Biochemist: A phenylalanine on a helix of our target, a Sel1 repeat family protein from Mannheimia, sits among aromatic and aliphatic side chains bordered by charged ones. How does the minibinder meet that patch?

The target sequence is: MYKQFLKSILLTTVATFSLSTVVNAKPIPKNVTYNQIYDGIEAKAYKFDDLVAAVKKEQPNVLGFWAYLFYEGKKFDEAHTHAQKAIVKNDALGKFIVGNLYLDGYKHNSSREGSKLITQACVDGKLGQKFSKVTWIVKMCDTALGKD

The starting binder is: MKLTLKEQGKQVVAEVKEQLKGATPEEKAEIRARKREELGYALDPNNPDATEPVSPEDFIKLLFDFLFAQ

Predicted starting complex, target first:
Amino acid sequence: MYKQFLKSILLTTVATFSLSTVVNAKPIPKNVTYNQIYDGIEAKAYKFDDLVAAVKKEQPNVLGFWAYLFYEGKKFDEAHTHAQKAIVKNDALGKFIVGNLYLDGYKHNSSREGSKLITQACVDGKLGQKFSKVTWIVKMCDTALGKD
Amino acid sequence: MKLTLKEQGKQVVAEVKEQLKGATPEEKAEIRARKREELGYALDPNNPDATEPVSPEDFIKLLFDFLFAQ
Repeated sequence: MYKQFLKSILLTTVATFSLSTVVNAKPIPKNVTYNQIYDGIEAKAYKFDDLVAAVKKEQPNVLGFWAYLFYEGKKFDEAHTHAQKAIVKNDALGKFIVGNLYLDGYKHNSSREGSKLITQACVDGKLGQKFSKVTWIVKMCDTALGKD
Repeated sequence: MKLTLKEQGKQVVAEVKEQLKGATPEEKAEIRARKREELGYALDPNNPDATEPVSPEDFIKLLFDFLFAQ
């Protein structure tokens, strides 16, 4: 029947196309560090779609990195939402992003809680060392450690 | 004007890449700070100069490309 034949052709074509020509999102390693995400993107080993796929899986460190991107874009509601998900997984960058939002008065949250989160990220979580590719984060963590 | 917010954002990314060539780390930071304001305008859904809004997915991708411009 013509309709069944067309369905078979479309399925075969899609499968062949997917196998031979389309580069799908590749897995970002489960144990990836912030610097490795950054370096992988700079080296073009990771594409944006690879990052999106890792975010959808709610991978640790990747959630914090995703929140950092929204924060850099001044999308503070989205940054807060994704950073809170990262904090559930003890993500130092997630704590840092929420800490910065609170220091800036995000939805009337206290500056004291913001400072506590920055200390947890920078001192306990060693974020300045773990995400050393971003100079302004390193500088803020050095301040939290009493280095400048 | 026929440029979408997505196309305006791509133009800002291309411009920052050109300006970063040969720049020192300090100069790159200054260039990015200046161009970040332009990117924010180009990606603002309320931008009166745009013909189409940028999708959230397109927004974060353009920001990604901007942040990793070299």

Structural biologist: Mainly through its third helix, where Ile60, Lys61 and Phe64 gather around that residue, target Phe48. Binder Phe59, Leu63 and Phe68 extend the contact, and Arg36 on the second helix forms a salt bridge with target Glu72. All structures and binding outcomes here are computed, and none has been measured.

Biochemist: What happens to binding with methionine in place of binder Ile60 and leucine in place of Phe68?

Structural biologist: Predicted binding deteriorates. Ile60 ordinarily rests against target Phe48, Trp66, Leu69 and Phe70, and Phe68 against target Tyr38, Ile41, Glu42 and Phe65. Both replacements stay hydrophobic but change shape. The candidate has no reliable placement, and neither can be blamed alone.

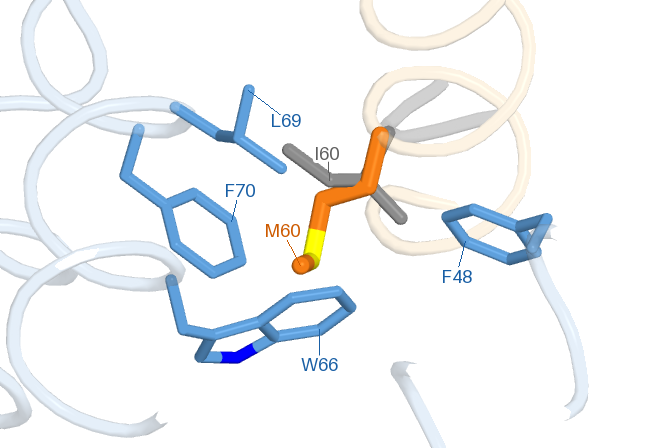
Methionine in place of Ile60, overlaid on the earlier pose, with the old side chain gray, the new one orange, and target Phe48, Trp66, Leu69 and Phe70 blue. Each close-up shows one of several predicted models, with close polar atoms joined by dashes; the discussion ignores those that don't recur across predictions.

Biochemist: With threonine in place of Leu5 and histidine in place of Gly40, does the binder bind more or less avidly?

Structural biologist: More avidly, the predictions suggest, so this becomes the incumbent, the design that subsequent replacements build on. His40 reaches from the second helix to target Gly73 and Lys74, where glycine makes no steady contact. Position 5, in the first helix, has no steady contact either way. Histidine is the likelier contributor, but the pair doesn't isolate it.

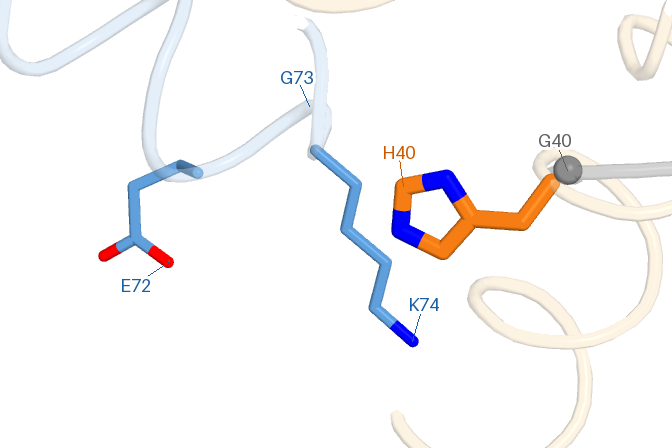
Histidine in place of Gly40, with target Glu72, Gly73 and Lys74.

Biochemist: Is binding preserved with leucine in place of binder Lys61?

Structural biologist: No, it's predicted to fall. Lysine lies against target Phe48, whereas the leucine candidate finds no convincing position. Perhaps this spot suits a flexible chain that touches the ring while keeping a polar tip in water.

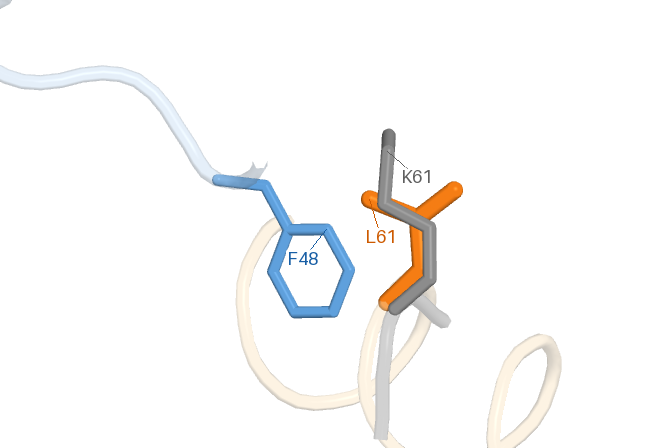
Leucine in place of Lys61, with target Phe48.

Biochemist: Does glutamine in place of His40 make the binder less effective?

Structural biologist: No, it's modelled as about equally effective, and the incumbent keeps histidine. Glutamine only grazes target Lys74, where histidine lies against both Gly73 and Lys74, so that fuller contact seems dispensable.

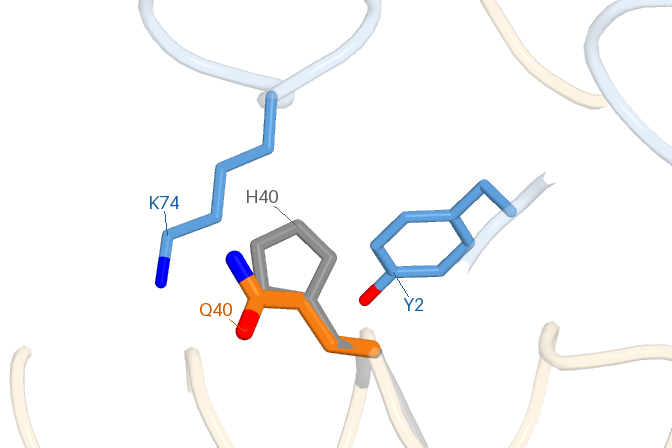
Glutamine in place of His40, with target Tyr2 and Lys74 and the old binder overlaid on the new pose.

Biochemist: What happens when the binder carries valine in place of Leu63?

Structural biologist: Predicted binding improves, and Val63 joins the incumbent. Leucine touches target Glu72 and Gly73, while valine keeps only Gly73. A shorter side chain may let the third helix settle more comfortably, though the contacts alone don't explain the gain.

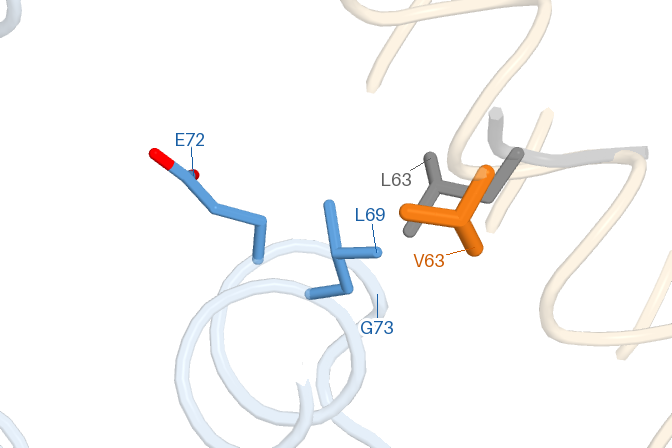
Valine in place of Leu63, with target Leu69, Glu72 and Gly73.

Biochemist: With arginine in place of Gln70, does the binder hold on more or less avidly?

Structural biologist: Less avidly, by prediction. The glutamine at the binder's tail brushes target Glu42. Arginine could in principle pair with that acid, but it makes no lasting target contact. A nearby opposite charge doesn't guarantee a salt bridge.

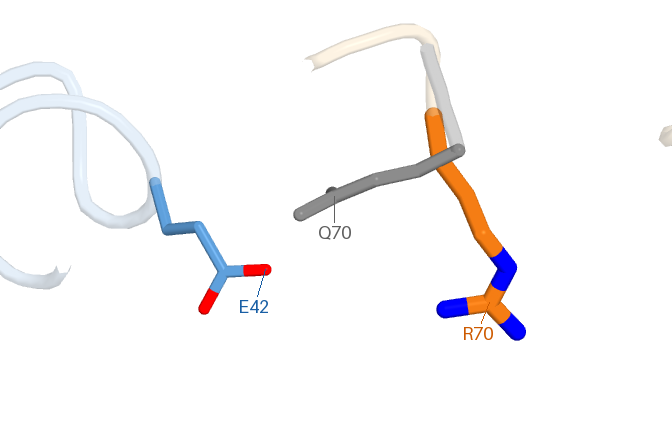
Arginine in place of Gln70, with target Glu42.

Biochemist: Is binding preserved with tryptophan in place of binder Glu37 and glutamate in place of Phe68?

Structural biologist: No, computed binding is greatly reduced, with no dependable pose. In the incumbent, Glu37 on the second helix forms a salt bridge with target Lys74, which tryptophan cannot do. Glutamate at 68 would bring a charge into a largely hydrophobic patch beside target Glu42. Either could be costly.

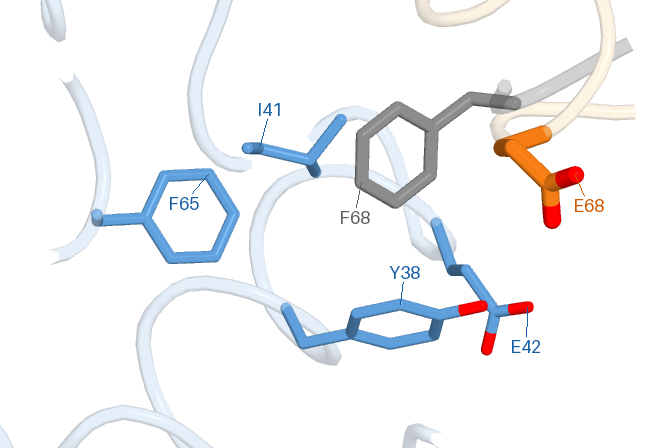
Glutamate in place of Phe68, overlaid on the earlier pose, with target Tyr38, Ile41, Glu42 and Phe65.

Biochemist: Do arginine in place of Glu37 and leucine in place of Ile60 render the binder less effective?

Structural biologist: Yes, far less effective in the predictions. Arginine loses the salt bridge to target Lys74 and finds no steady partner. Leucine keeps isoleucine's target neighbours, and binder Gln70 gains contact with target Glu42. The charge reversal is the visible suspect, but leucine's different branching could matter too.

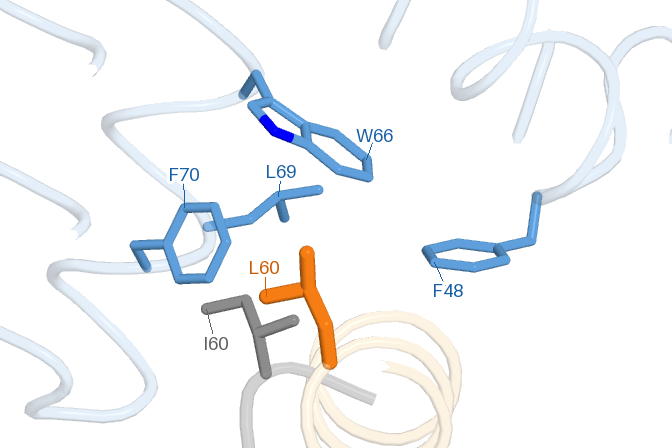
Leucine in place of Ile60, with target Phe48, Trp66, Leu69 and Phe70.

Biochemist: What happens to binding with proline in place of binder Ile60?

Structural biologist: It's expected to deteriorate. Proline still meets target Phe48, Trp66 and Phe70, and binder Val63 takes over the contact with target Leu69. Since coverage is similar, I suspect the backbone: proline lacks the amide hydrogen for helical hydrogen bonding and may strain the third helix.

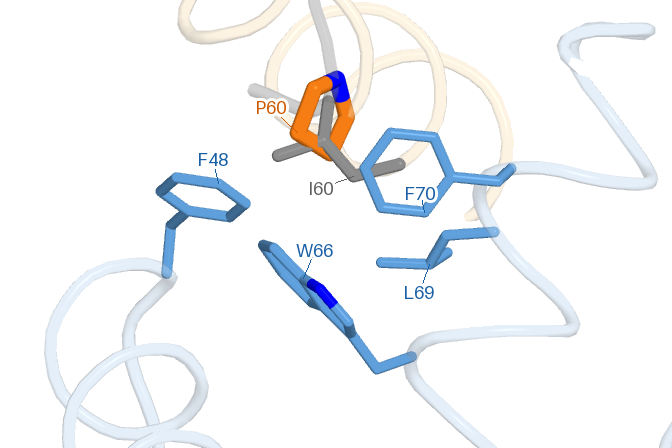
Proline in place of Ile60, with target Phe48, Trp66, Leu69 and Phe70.

Biochemist: With tyrosine in place of Lys61 and isoleucine in place of Phe64, is the binder more or less avid?

Structural biologist: Much less avid, as modelled, and its placement is uncertain. Both original residues touch target Phe48, and Phe64 also reaches target Ile41 and Leu51. Isoleucine may not span that surface, or tyrosine may crowd it; their effects aren't separated.

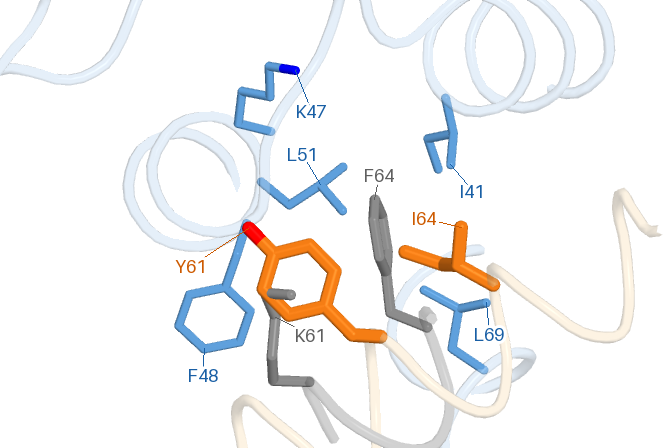
Isoleucine in place of Phe64 and tyrosine in place of Lys61, with target Ile41, Phe48, Leu51 and Leu69.

Biochemist: Does binding hold up with leucine in place of binder Ile60 and arginine in place of Leu67?

Structural biologist: No, it's predicted to weaken. Leu60 keeps the same neighbours. Further along the third helix, Leu67 leans on target Glu72, whereas arginine forms a salt bridge with it and a hydrogen bond to target Tyr38. Binder Pro56 and Glu57 gain contacts with target Phe70 and Phe48, respectively. However, binder Arg36 loses its own bridge to Glu72, so the arginines may compete. A cost from Leu60 also remains possible.

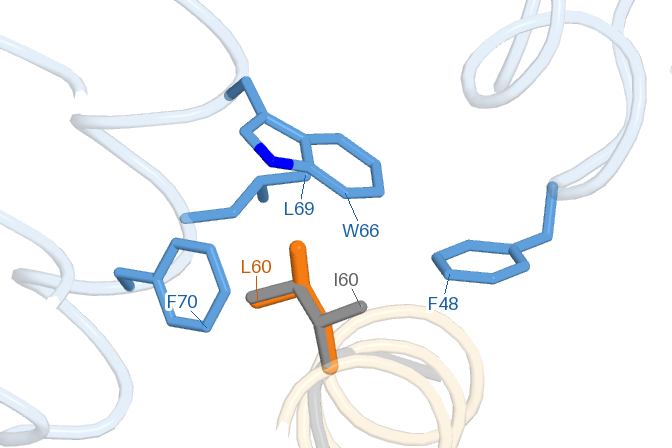
Leucine in place of Ile60, with target Phe48, Trp66, Leu69 and Phe70.

Biochemist: Does tyrosine in place of Phe68 make the binder less effective?

Structural biologist: Yes, far less effective by computation, with no trustworthy pose. The only addition is a hydroxyl on the ring that nestles among target Tyr38, Ile41, Glu42 and Phe65. I infer that this pocket lacks either room or a hydrogen-bonding partner for it.

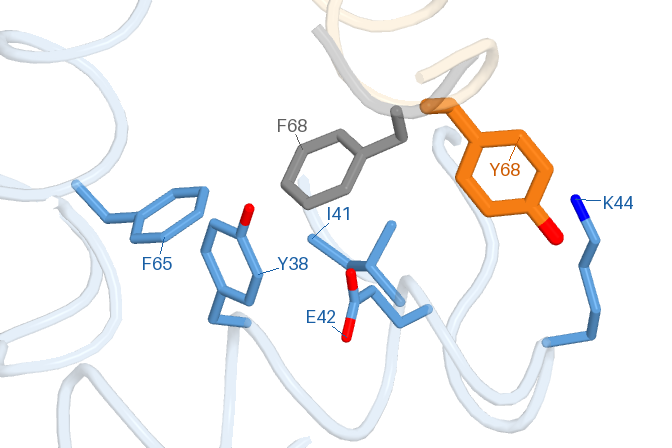
Tyrosine in place of Phe68, overlaid on the earlier pose, with target Tyr38, Ile41, Glu42, Lys44 and Phe65.

Biochemist: What happens when the binder carries leucine in place of Phe59 and threonine in place of Phe68?

Structural biologist: Predicted binding deteriorates sharply, and no clear arrangement emerges. The candidate gives up the ring lying over target Gly73 and Lys75 as well as the one beside target Tyr38 and Phe65. Smaller side chains probably cover those surfaces poorly, though Phe59's share is unknown.

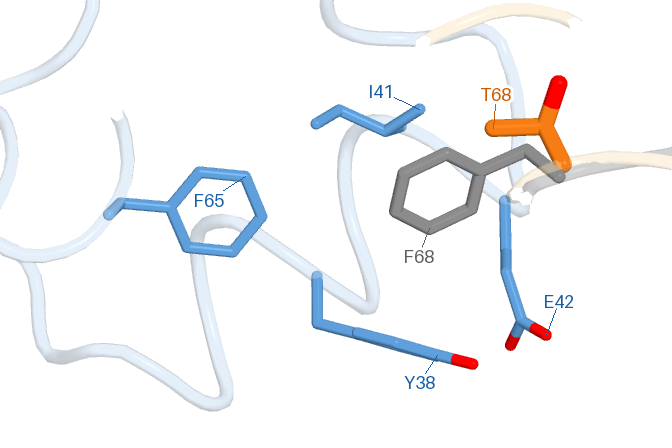
Threonine in place of Phe68, overlaid on the earlier pose, with target Tyr38, Ile41, Glu42 and Phe65.

Biochemist: With glutamine in place of His40 and isoleucine in place of Phe64, does the binder bind more or less avidly?

Structural biologist: Far less avidly, the predictions say, and it can't be placed with confidence. His40 touches target Lys74, but glutamine there is roughly neutral in an earlier candidate. Suspicion therefore falls on losing the Phe64 ring from target Ile41, Phe48 and Leu51, although that replacement isn't tested alone.

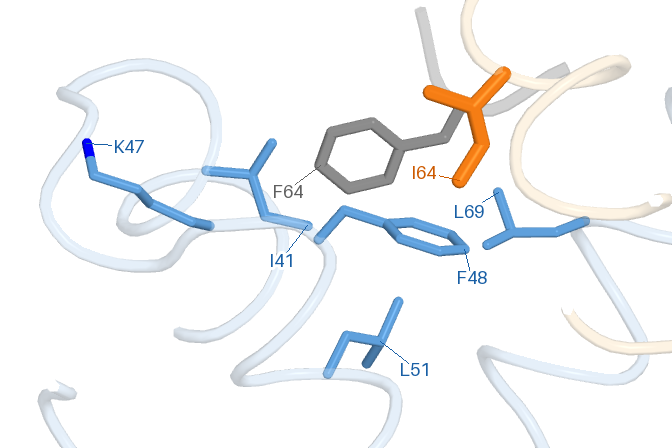
Isoleucine in place of Phe64, overlaid on the earlier pose, with target Ile41, Phe48, Leu51 and Leu69.

Biochemist: Is binding preserved with arginine in place of binder Glu57?

Structural biologist: No, modelled binding drops steeply, leaving no reliable pose. Glu57, early in the third helix, only skims target Phe48 and Val52, and arginine might even seem suited to nearby target Asp49. The contacts don't explain this loss.

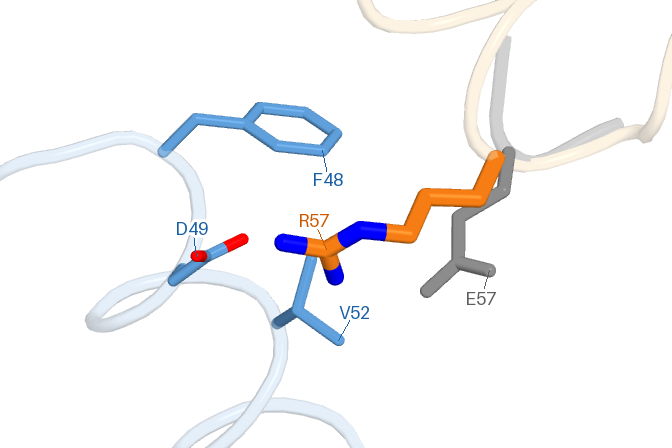
Arginine in place of Glu57, overlaid on the earlier pose, with target Phe48, Asp49 and Val52.

Biochemist: Does alanine in place of Ile60 render the binder less effective?

Structural biologist: No, it's predicted to be far more effective, and Ala60 enters the incumbent. Alanine gives up target Leu69 but still touches Phe48, Trp66 and Phe70. Binder Pro56 now meets target Phe70 and Glu78, and binder Glu57 rests on target Phe48, while Val63 leaves target Gly73. A small side chain plausibly lets this end of the helix sit closer, and alanine, unlike proline, also favors a helical backbone.

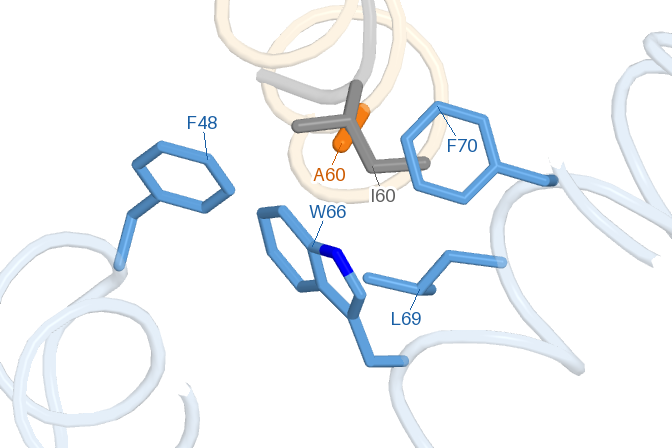
Alanine in place of Ile60, with target Phe48, Trp66, Leu69 and Phe70.

Biochemist: What happens to binding with glutamate in place of binder Lys61?

Structural biologist: Computed binding stays about level, so lysine remains. Glutamate also lies against target Phe48, suggesting that the contact depends on the side chain's methylene groups more than on the sign of its charge.

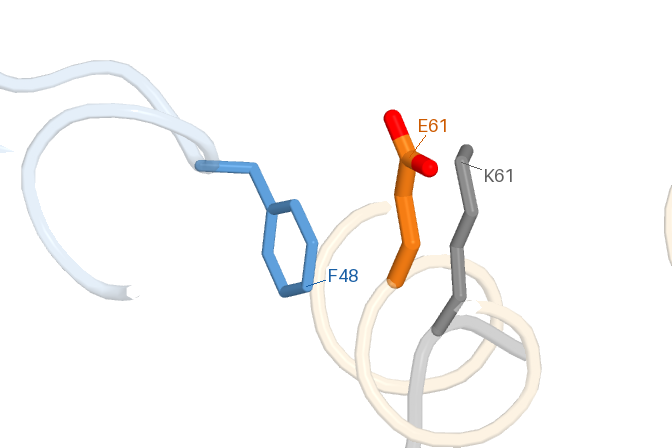
Glutamate in place of Lys61, with target Phe48.

Biochemist: With glutamine in place of Lys61, is the binder more or less avid?

Structural biologist: Apparently neither; predicted binding looks unchanged, and the incumbent stands. Glutamine keeps the contact with target Phe48. Like lysine and glutamate, it has a flexible stem and a polar end, a combination leucine lacks, though the leucine result comes from an earlier incumbent.

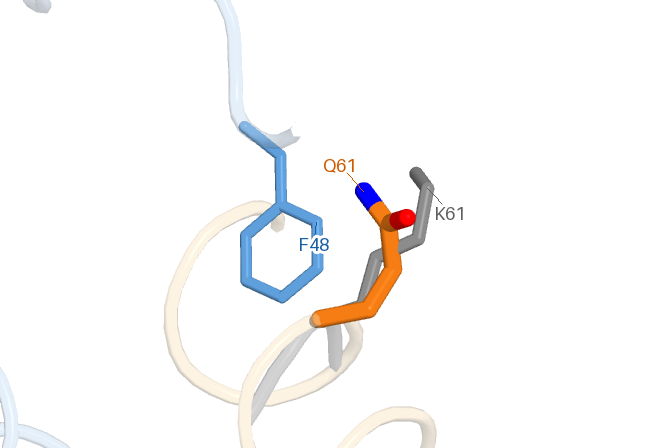
Glutamine in place of Lys61, with target Phe48.

Biochemist: Is binding preserved with asparagine in place of binder Leu67 and tyrosine in place of Gln70?

Structural biologist: No, it's predicted to be much reduced, with no convincing pose. In the incumbent, Leu67 rests on target Glu72, and Gln70 donates a hydrogen bond to the backbone of target Glu42. Asparagine offers less nonpolar surface, and tyrosine may not reproduce that bond, but the blame can't be divided.

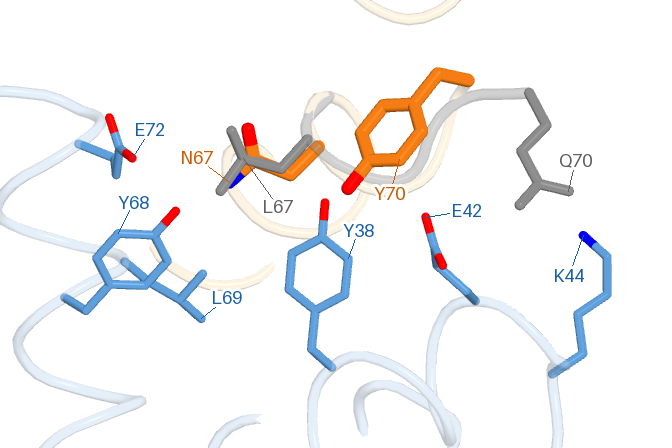
Tyrosine in place of Gln70 and asparagine in place of Leu67, overlaid on the earlier pose, with target Tyr38, Glu42, Tyr68 and Glu72.

Biochemist: Which candidate ranks best overall?

Structural biologist: The one with threonine in place of Leu5, histidine in place of Gly40, alanine in place of Ile60 and valine in place of Leu63. Its predicted binding is far better than the start's, and its interface is modelled with confidence.

Its sequence is: MKLTTKEQGKQVVAEVKEQLKGATPEEKAEIRARKREELHYALDPNNPDATEPVSPEDFAKLVFDFLFAQ

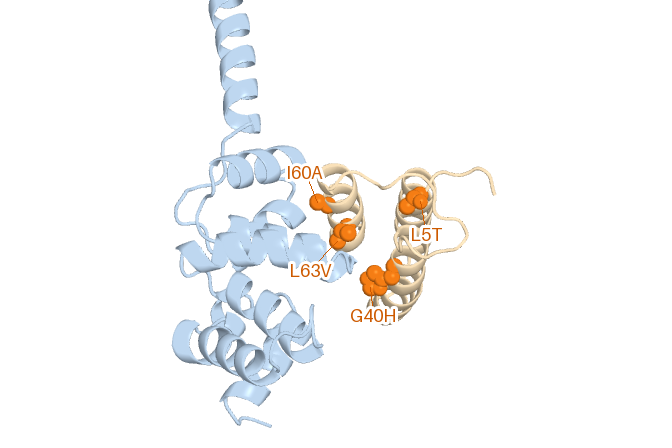
The whole final complex, with the target pale blue, the binder pale orange and the side chains that differ from the start as orange spheres.

Biochemist: So what does this target want from a binder?

Structural biologist: The predictions favor a helix that combines large rings with small side chains. Binder Phe64 covers target Ile41, Phe48, Leu51 and Leu69, and binder Phe68 fits beside target Tyr38 and Phe65, where even tyrosine fares badly. Binder Phe59 covers target Phe70, Gly73 and Lys75, though its importance is less certain. Between the rings, alanine is favored at binder position 60, facing the target's aromatic cluster, and valine at 63. Position 61 accepts a flexible polar side chain of either charge or none.

Around that core, the favored binder keeps Arg36 and Leu67 at target Glu72, histidine or glutamine at 40 near target Lys74, and Gln70 at target Glu42. It also retains Glu37, although the evidence there, as for positions 59, 64 and 67, comes only from paired replacements. The predictions argue against proline at 60, leucine at 61, arginine at 57 or 70, and giving up the phenylalanines at 64 and 68.